Side-chain replacements in a minibinder against a hotdog fold thioesterase

The target is a hotdog fold thioesterase from Actinomycetes. Its binding site is a stretch of exposed strands together with the neighboring loops and helical segments.

Target sequence: MTSEATYTPTPPPAEWENRTTPDGQLNDKCGIEVIDFNPARVVATMPVAGNLQPYGLMHGGASAVLAEAVGSTAAVLNSEPGTVSVGTQIIATHHRAVRSGVVTAVATPLHVGRTLKTFRVDITDEDGKLVCTAQLSAMTMPQAPGA

Starting design, a 94-residue minibinder: LSLKILERIAKSSMDGMTAEEVKREFEELEEIAEKIMTEKGDYAKVSMKEHNGLIQIAALVEKDGELTVKPKPSKSPRELFKIARKFLEKKLAE

A model of the two together, with the target as the first chain:
């Protein structure tokens, strides 16, 4: 075993194979794919195609969906087993328009309490230029079923 | 990856790649990404999916704190693999 450092993407937790979310829900509709499941740094991608606003720019709401997806994933990854984390607030600021390609979101912890968790999300274009910054707050609860 | 994803990509392809061809091409990209990580110490990942009739093959590299990704979605997986390979090979050579 070697110390592989943080440059090696983390696979999803094995128990997530048991998740029962139907295909075709919101993340799938937006084309969102989480590619790194590191609790300290969650990474996802989203295509611009299929997520346009009427003038042909990526919809700011799609950026907010992406930020929610990576931030809530980060919240669950930072939570004790047998708990559920749900988003309670998202704030997004749009800095740069994008017309095509793929954007990348990176979620990092700002605060990881037992109940309250907050994450910074940075969304960049294909060249690494900042498109959107967001903050997600999430609440962790001890009960999953029927929440 | 999963056979379900490979089959969807093959079915969506305009250039007629089989699921086996898609899998092999993707594995070759993963090998280059692994070399980038082990030989250069840079963050790298490749992924692929199908969305709205488009095929997305994304090669992502973070070098010196700069996160870059190629290519954009297309119906031509042969072209996407070609672009992704060229991008990763360039990053490996840097």
């Amino acid at each position: 075993m070697t110390s592989e450092a943080t440059y090696t993407p983390t696979p999803p937790p094995a128990e997530w194979e048991n998740r029962t979310t139907p295909d075709g829900q919101l993340n799938d509709k937006c084309g969102i794919e989480v590619i790194d499941f590191n609790p300290a740094r969650v990474v996802a991608t989203m295509p611009v195609a299929g997520n346009l606003q009427p003038y042909g720019l990526m919809h700011g709401g799609a950026s907010a969906v992406l930020a929610e997806a990576v931030g809530s994933t980060a919240a669950v990854l930072n939570s004790e087993p047998g708990t559920v984390s749900v988003g309670t607030q998202i704030i997004a600021t749009h800095h740069r328009a994008v017309r095509s390609g793929v954007v990348t979101a990176v979620a990092t912890p700002l605060h990881v309490g037992r109940t309250l968790k907050t994450f910074r999300v940075d969304i960049t274009d294909e060249d690494g230029k900042l498109v959107c910054t967001a903050q997600l707050s999430a609440m962790t609860m001890p009960q999953a079923p029927g929440a | 990856l999963s056979l379900k994803i490979l089959e969807r990509i093959a079915k969506s392809s305009m250039d007629g790649m089989t699921a086996e061809e898609v899998k092999r091409e993707f594995e070759e990209l993963e090998e280059i990404a692994e070399k980038i990580m082990t030989e250069k110490g840079d963050y790298a990942k490749v992924s692929m999916k199908e969305h709205n009739g488009l095929i997305q093959i994304a090669a992502l590299v973070e070098k010196d704190g700069e996160l870059t990704v190629k290519p954009k979605p297309s119906k031509s997986p042969r072209e996407l693999f070609k672009i992704a390979r060229k991008f990763l090979e360039k990053k490996l050579a840097e």

Every structure and outcome here reflects how a predictive model sees the interface, and none comes from an experiment. The binder meets the target mainly through three strands. The first runs past target Tyr7, Pro9 and the segment from Asp28 to Asp36, the second faces target Arg41, Pro47 and Thr104, and the third lies near target Val102 and Glu126. Each mutant is made from and compared with the incumbent, the best design so far, and its replacements carry forward only if it takes that place.

K49R/E62L alters two charged binder residues. Lys49 rests on target Gly31 and hydrogen-bonds to the backbone of target Ile32, while Glu62 forms a salt bridge with target Arg41. The mutant is a far poorer predicted binder, with no reliable placement on the target. Leucine cannot pair with a positive charge, which may be the cause, but this mutant alone cannot separate the two replacements.

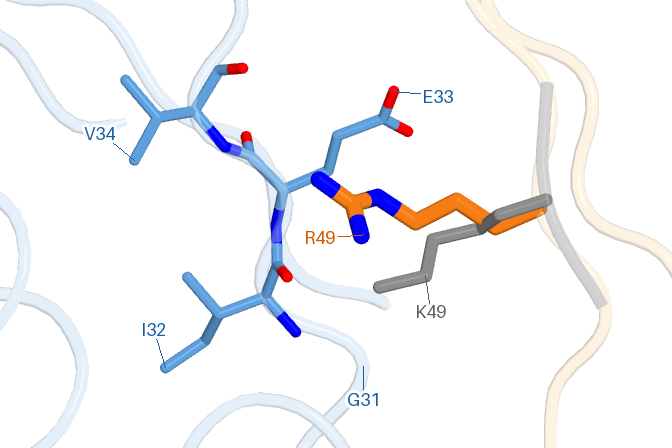
K49R beside target Gly31, Ile32 and Glu33, with the old side chain in gray, the new one in orange and target residues in blue. These views use one predicted model apiece and draw its polar contacts as dashes; a bond that most other predictions lack is treated as absent in the text.

K45E/K49I replaces binder Lys45, which lies against target Pro9 and Ile35, along with Lys49 beside target Gly31 and Ile32. The calculation strongly disfavors the pair and leaves the binding mode uncertain. Removing positive charge and adding negative charge plausibly suits this edge of the site badly, since the target carries Glu33 and Asp36 there.

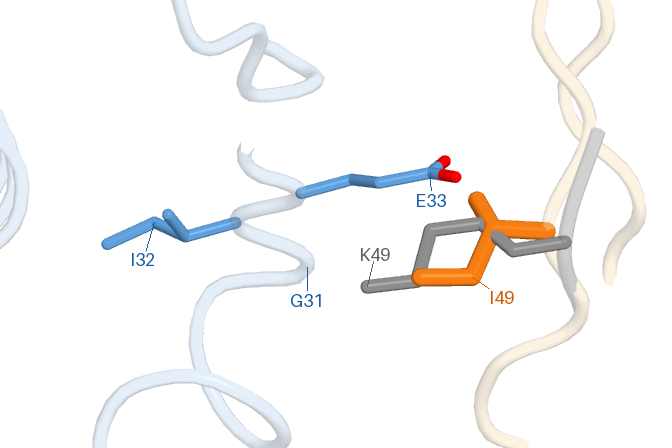
K49I with target Gly31, Ile32 and Glu33.

In Y43L/P71A, the binder's tyrosine contacts target Tyr7, Pro9 and Asp36 and hydrogen-bonds to that aspartate, whereas its proline only grazes target Val102 and Glu126. This mutant is expected to be a much weaker binder. No dependable complex emerges. Losing the ring and hydroxyl is a likely cause, although Ala71 may contribute.

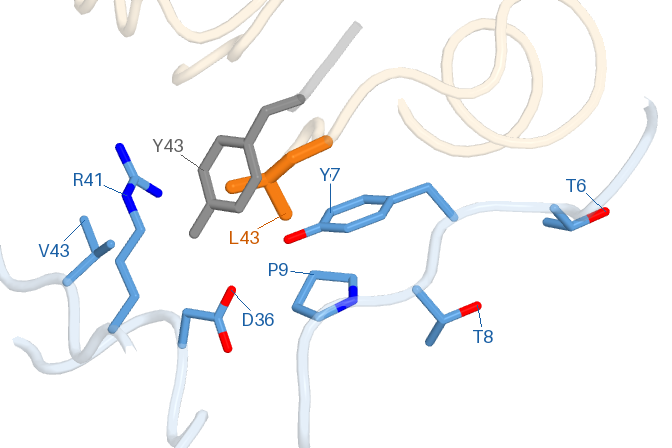
Y43L among target Tyr7, Pro9 and Asp36.

G41D/Y43H changes the same tyrosine and binder Gly41, a loop residue in faint contact with target Tyr7. The combination is predicted to be highly deleterious, and its position on the target is unresolved. Histidine may be too short to reproduce the tyrosine's hydrogen bond, or the loop may resist an aspartate.

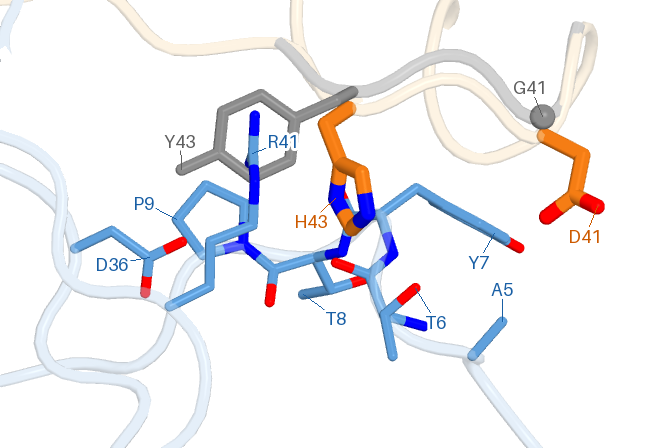
G41D/Y43H near target Tyr7, Pro9 and Asp36.

K49R alone exchanges the binder lysine that meets target Gly31 and the Ile32 backbone. The mutant is a better predicted binder and becomes the incumbent. Arg49 keeps those contacts and also reaches target Glu33, whose acidic side chain probably suits the longer, broader cation. Elsewhere, binder Gln56 gains contact with target Val102, and binder Pro73 with target Gly101. This points to E62L as the damaging part of K49R/E62L.

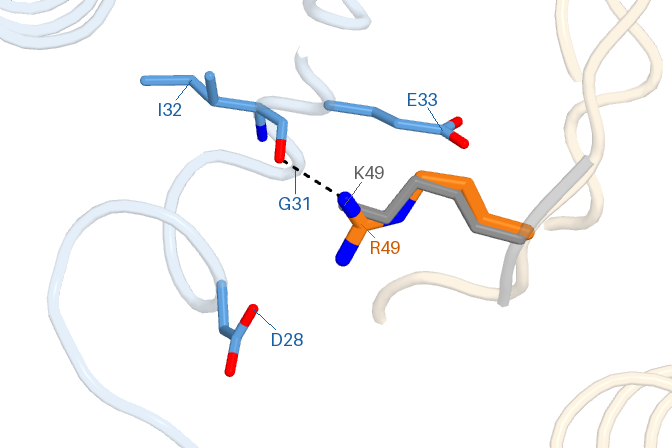
K49R with target Asp28, Gly31, Ile32 and Glu33.

G41L/Q56F replaces the binder glycine near target Tyr7 and binder Gln56, which now hydrogen-bonds to target Thr45 and touches target Val102. The pair is expected to reduce affinity sharply. No trustworthy structure results, so the reason is uncertain: phenylalanine may be too bulky for this spot, or leucine may disturb the loop.

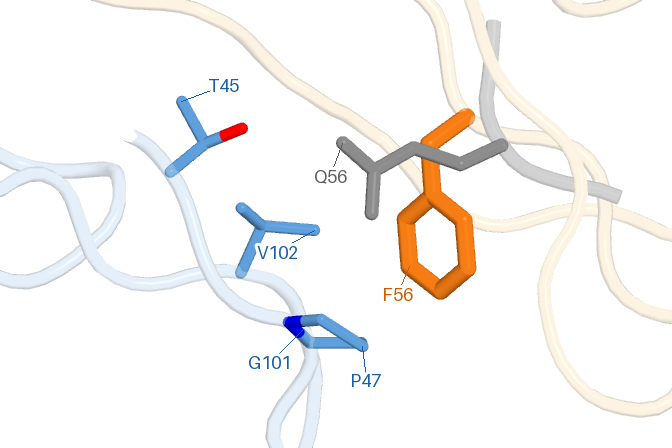
Q56F facing target Thr45, Pro47 and Val102.

L67H falls in the binder's third strand, where leucine sits against target Thr104 and shares a backbone hydrogen bond with target Gly128. It is heavily disfavored by the calculation, which finds no convincing docked arrangement. A polar ring probably fits poorly in place of the aliphatic side chain and may unsettle the backbone pairing too.

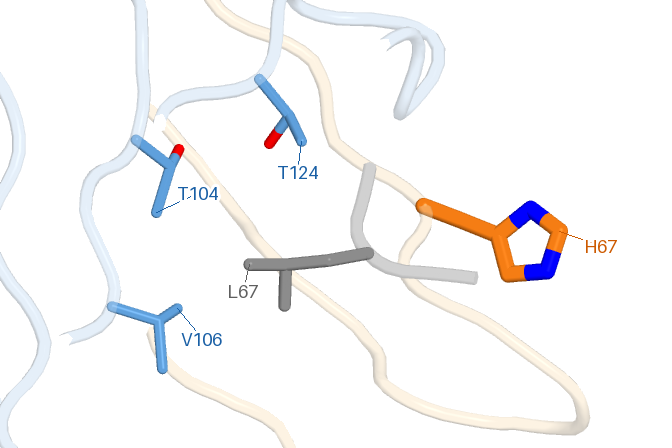
L67H near target Thr104, Val106 and Thr124.

L54Y enlarges a second-strand binder residue that only brushes target Ala49. The result is a far poorer predicted binder whose placement is unreliable. So marginal an original contact does not explain the loss.

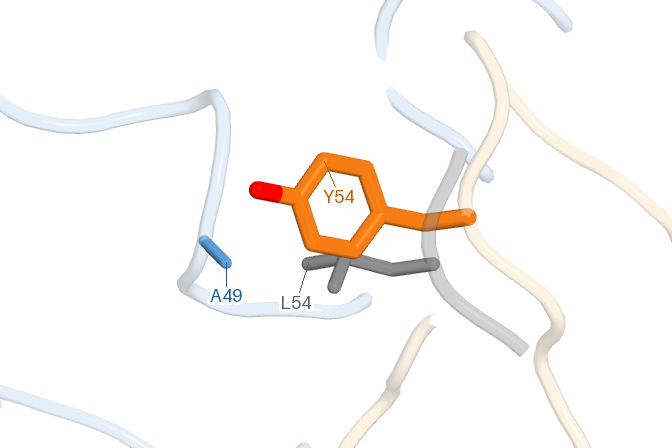
L54Y beside target Ala49.

K45M removes the charge from the binder lysine lying on target Pro9 and Ile35. A large reduction in affinity is expected, and no well-defined complex is obtained. Methionine should be able to supply similar nonpolar contact, so the amino group seems to matter, perhaps through attraction to nearby target Asp36. That reading also fits K45E/K49I.

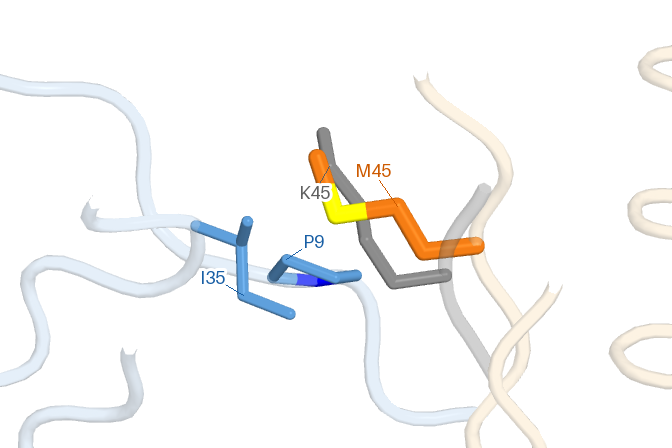
K45M with target Pro9 and Ile35.

A44P/E66R involves two peripheral binder residues, Ala44 near target Tyr7 and Pro9, and Glu66 near target Asp127. The mutant is predicted to be severely deleterious, with no settled binding mode. The light contacts offer little explanation, though proline lacks a backbone NH and could distort the first strand between Tyr43 and Lys45.

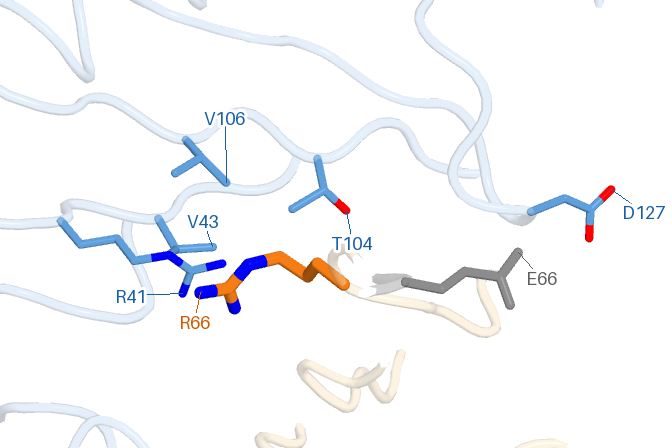
E66R with target Arg41, Val106 and Asp127.

Y43W/K72V replaces the binder tyrosine at target Tyr7, Pro9 and Asp36, plus binder Lys72, which hydrogen-bonds to target Ser100 and touches target Gly101. A much weaker binder is expected, and its contacts cannot be assigned with confidence. Tryptophan lacks the hydroxyl and valine the amino group, so either could be responsible.

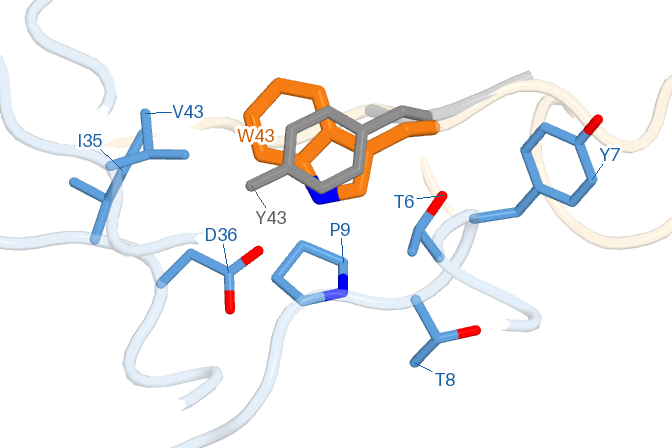
Y43W among target Tyr7, Pro9, Ile35 and Asp36.

P73S replaces a proline in the binder's third strand that rests on target Gly101 and Val102. The calculation strongly favors this mutant, making K49R/P73S the incumbent. Ser73 hardly reaches target Val102, but the binder shifts on the site. Its Lys45 trades packing against target Pro9 and Ile35 for a hydrogen bond to the Ile35 backbone and a salt bridge with Asp36. Binder Leu60 also meets target Asp36, while binder Arg49 stops packing against target Gly31. Removing proline's backbone constraint probably lets the strands seat better.

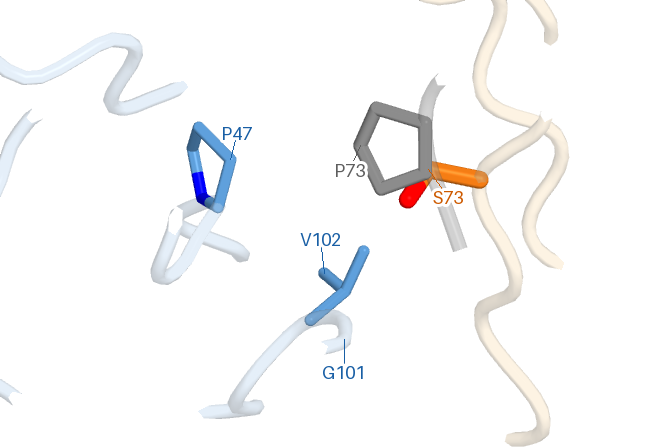
P73S near target Pro47, Gly101 and Val102.

Q56I/T68I changes binder Gln56, hydrogen-bonded to target Thr45 and touching target Val102, and binder Thr68, which has no persistent partner on the target. The pair is expected to enhance affinity, and both replacements join the incumbent. Ile56 lies against target Pro47 and Val102, while Ile68 remains unengaged. Binder Ser47 now touches target Ile35, and binder Arg49 hydrogen-bonds to the backbone and side chain of target Thr45. Matching an aliphatic residue to a nonpolar patch is the likelier explanation, but neither replacement is tested alone.

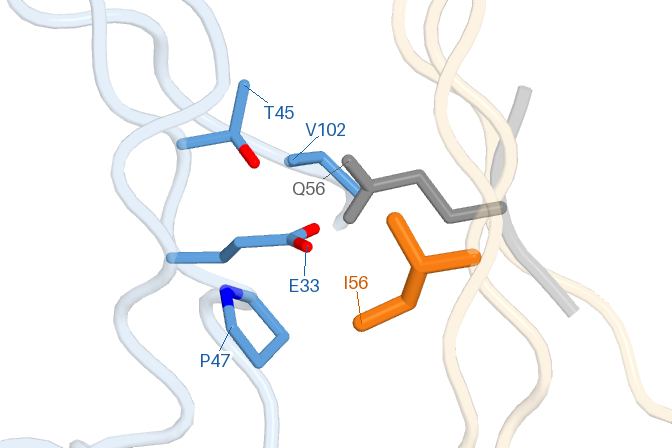
Q56I with target Thr45, Pro47 and Val102.

G41M puts a long side chain on the binder glycine that skims target Tyr7. It is predicted to be neutral, so the incumbent stays. Met41 finds no lasting contact with the target. This tolerance hints that positions 43 and 56 caused the earlier losses in mutants involving Gly41, although the side chains and background differ.

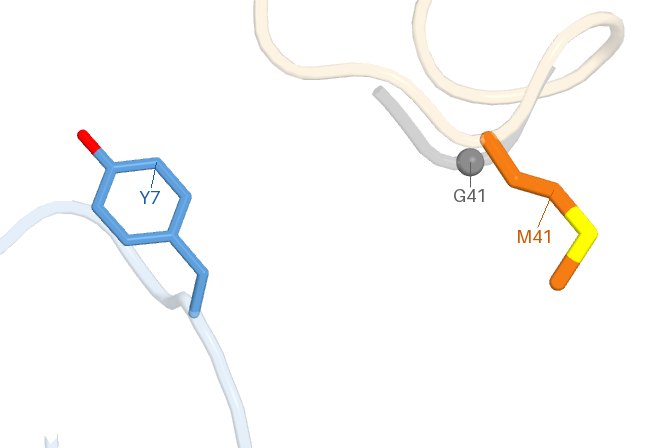
G41M beside target Tyr7.

A58F enlarges a second-strand binder alanine that scarcely contacts target Ile35 and Thr45. The mutant is a poorer predicted binder and is dropped. Phe58 presses against target Ile35, Val43, Thr45 and Thr104, and binder Pro71 gains contact with target Glu126. However, binder His51 loses its hydrogen bond to the backbone of target Asp28, and binder Leu60 leaves target Asp36 and Val43. The ring probably acts as a wedge, making its own contacts at the expense of others.

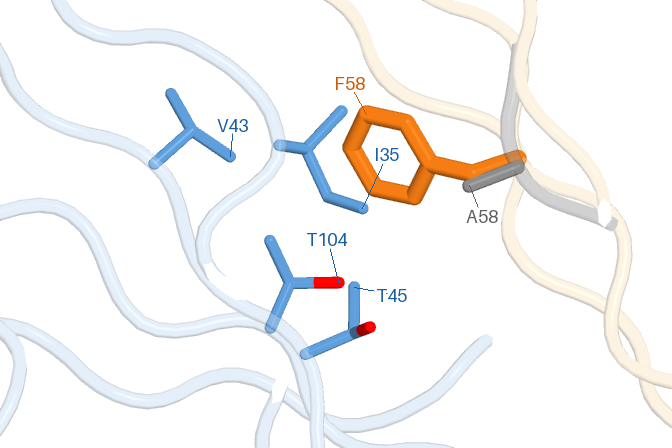
A58F facing target Ile35, Val43, Thr45 and Thr104.

S73V replaces the binder serine in light contact with target Val102. Predicted affinity is essentially unchanged, and serine is retained. Val73 restores packing against target Gly101 and Val102 to no evident benefit. This suggests that the gain from P73S comes from removing proline more than from any special property of serine.

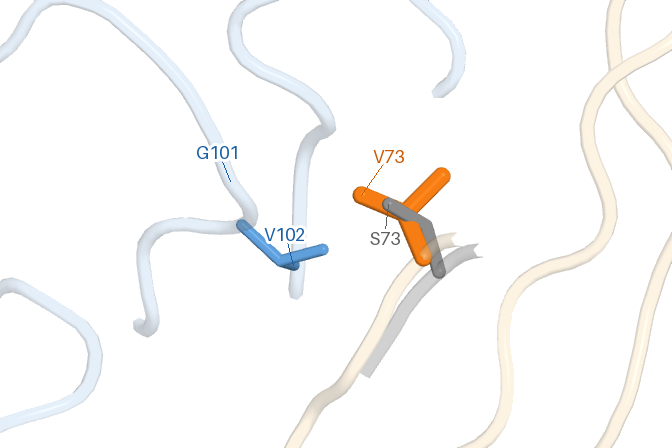
S73V with target Gly101 and Val102.

L54E places a charge where the binder's leucine lightly meets target Pro47 and Ala49. The calculation is indifferent, and the incumbent stands. Glu54 makes no stable target contact, while binder Pro71 picks up target Thr45. Leucine's contacts appear dispensable, so the loss with L54Y may reflect aromatic bulk or the earlier background.

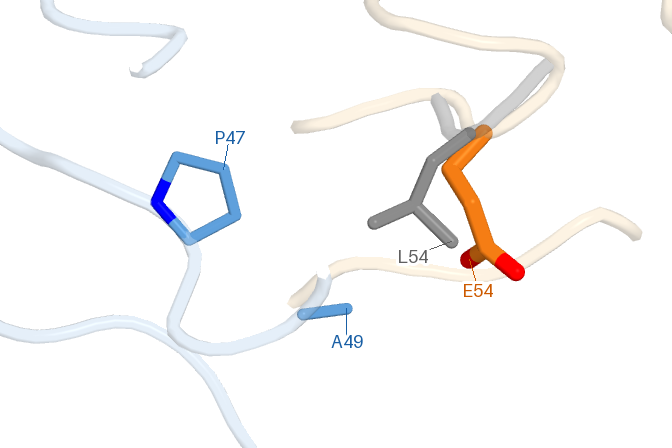
L54E near target Pro47 and Ala49.

I56L moves the branch point of the binder side chain lying on target Pro47 and Val102. The replacement is predicted to be neutral and is not kept. Leu56 covers the same residues, although binder Val69 loses contact with target Val43. The patch seems to accept either aliphatic shape.

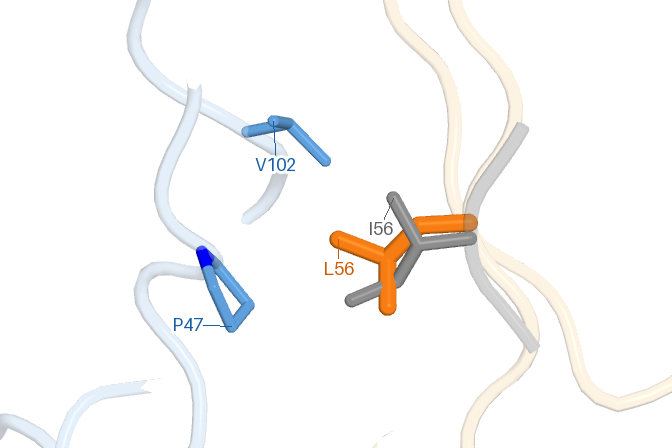
I56L with target Pro47 and Val102.

The best design overall is K49R/Q56I/T68I/P73S, a far better predicted binder than the starting design, with a confidently modelled interface.

Final sequence: LSLKILERIAKSSMDGMTAEEVKREFEELEEIAEKIMTEKGDYAKVSMREHNGLIIIAALVEKDGELIVKPKSSKSPRELFKIARKFLEKKLAE

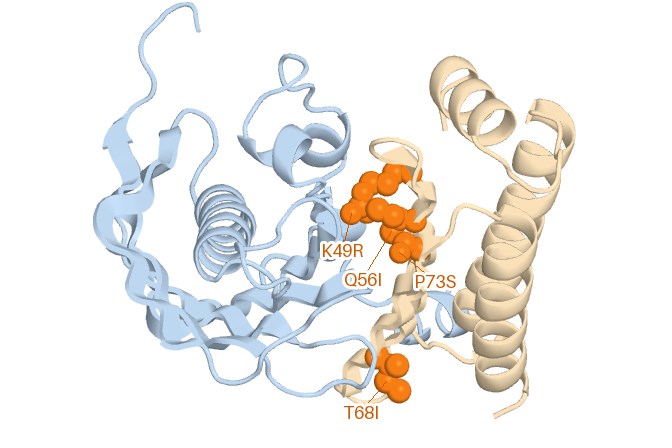
The whole final complex, with the target in pale blue, the binder in pale orange and the side chains that differ from the start as orange spheres.

The predictions favor a binder whose first strand offers positive charges and hydrogen bonds to the target's acidic edge. Binder Lys45 pairs with target Asp36, and binder Arg49, preferred over lysine, pairs with target Glu33 while hydrogen-bonding to target Gly31 and Thr45. Binder Tyr43 covers target Pro9 and hydrogen-bonds to Asp36, and binder His51, never varied, holds the backbone of target Asp28. On the second strand, an acidic Glu62 complements target Arg41. The support for Tyr43 and Glu62 comes from paired replacements and is therefore less direct.

Across the rest of the site, the predictions favor medium-sized aliphatic side chains on the binder: isoleucine or leucine at 56 against target Pro47 and Val102, Leu60 and Val69 around target Val43, and Leu67 against target Arg41 and Val106. Binder Lys72 adds a salt bridge to target Glu126. Binder position 58 does better with alanine than phenylalanine, and position 73 with serine or valine than proline, while methionine at 41 and glutamate at 54 are tolerated. The calculations argue against removing the binder's charge at 45 or 62, putting histidine at 67, and introducing large aromatic rings at 54, 58 and probably 56.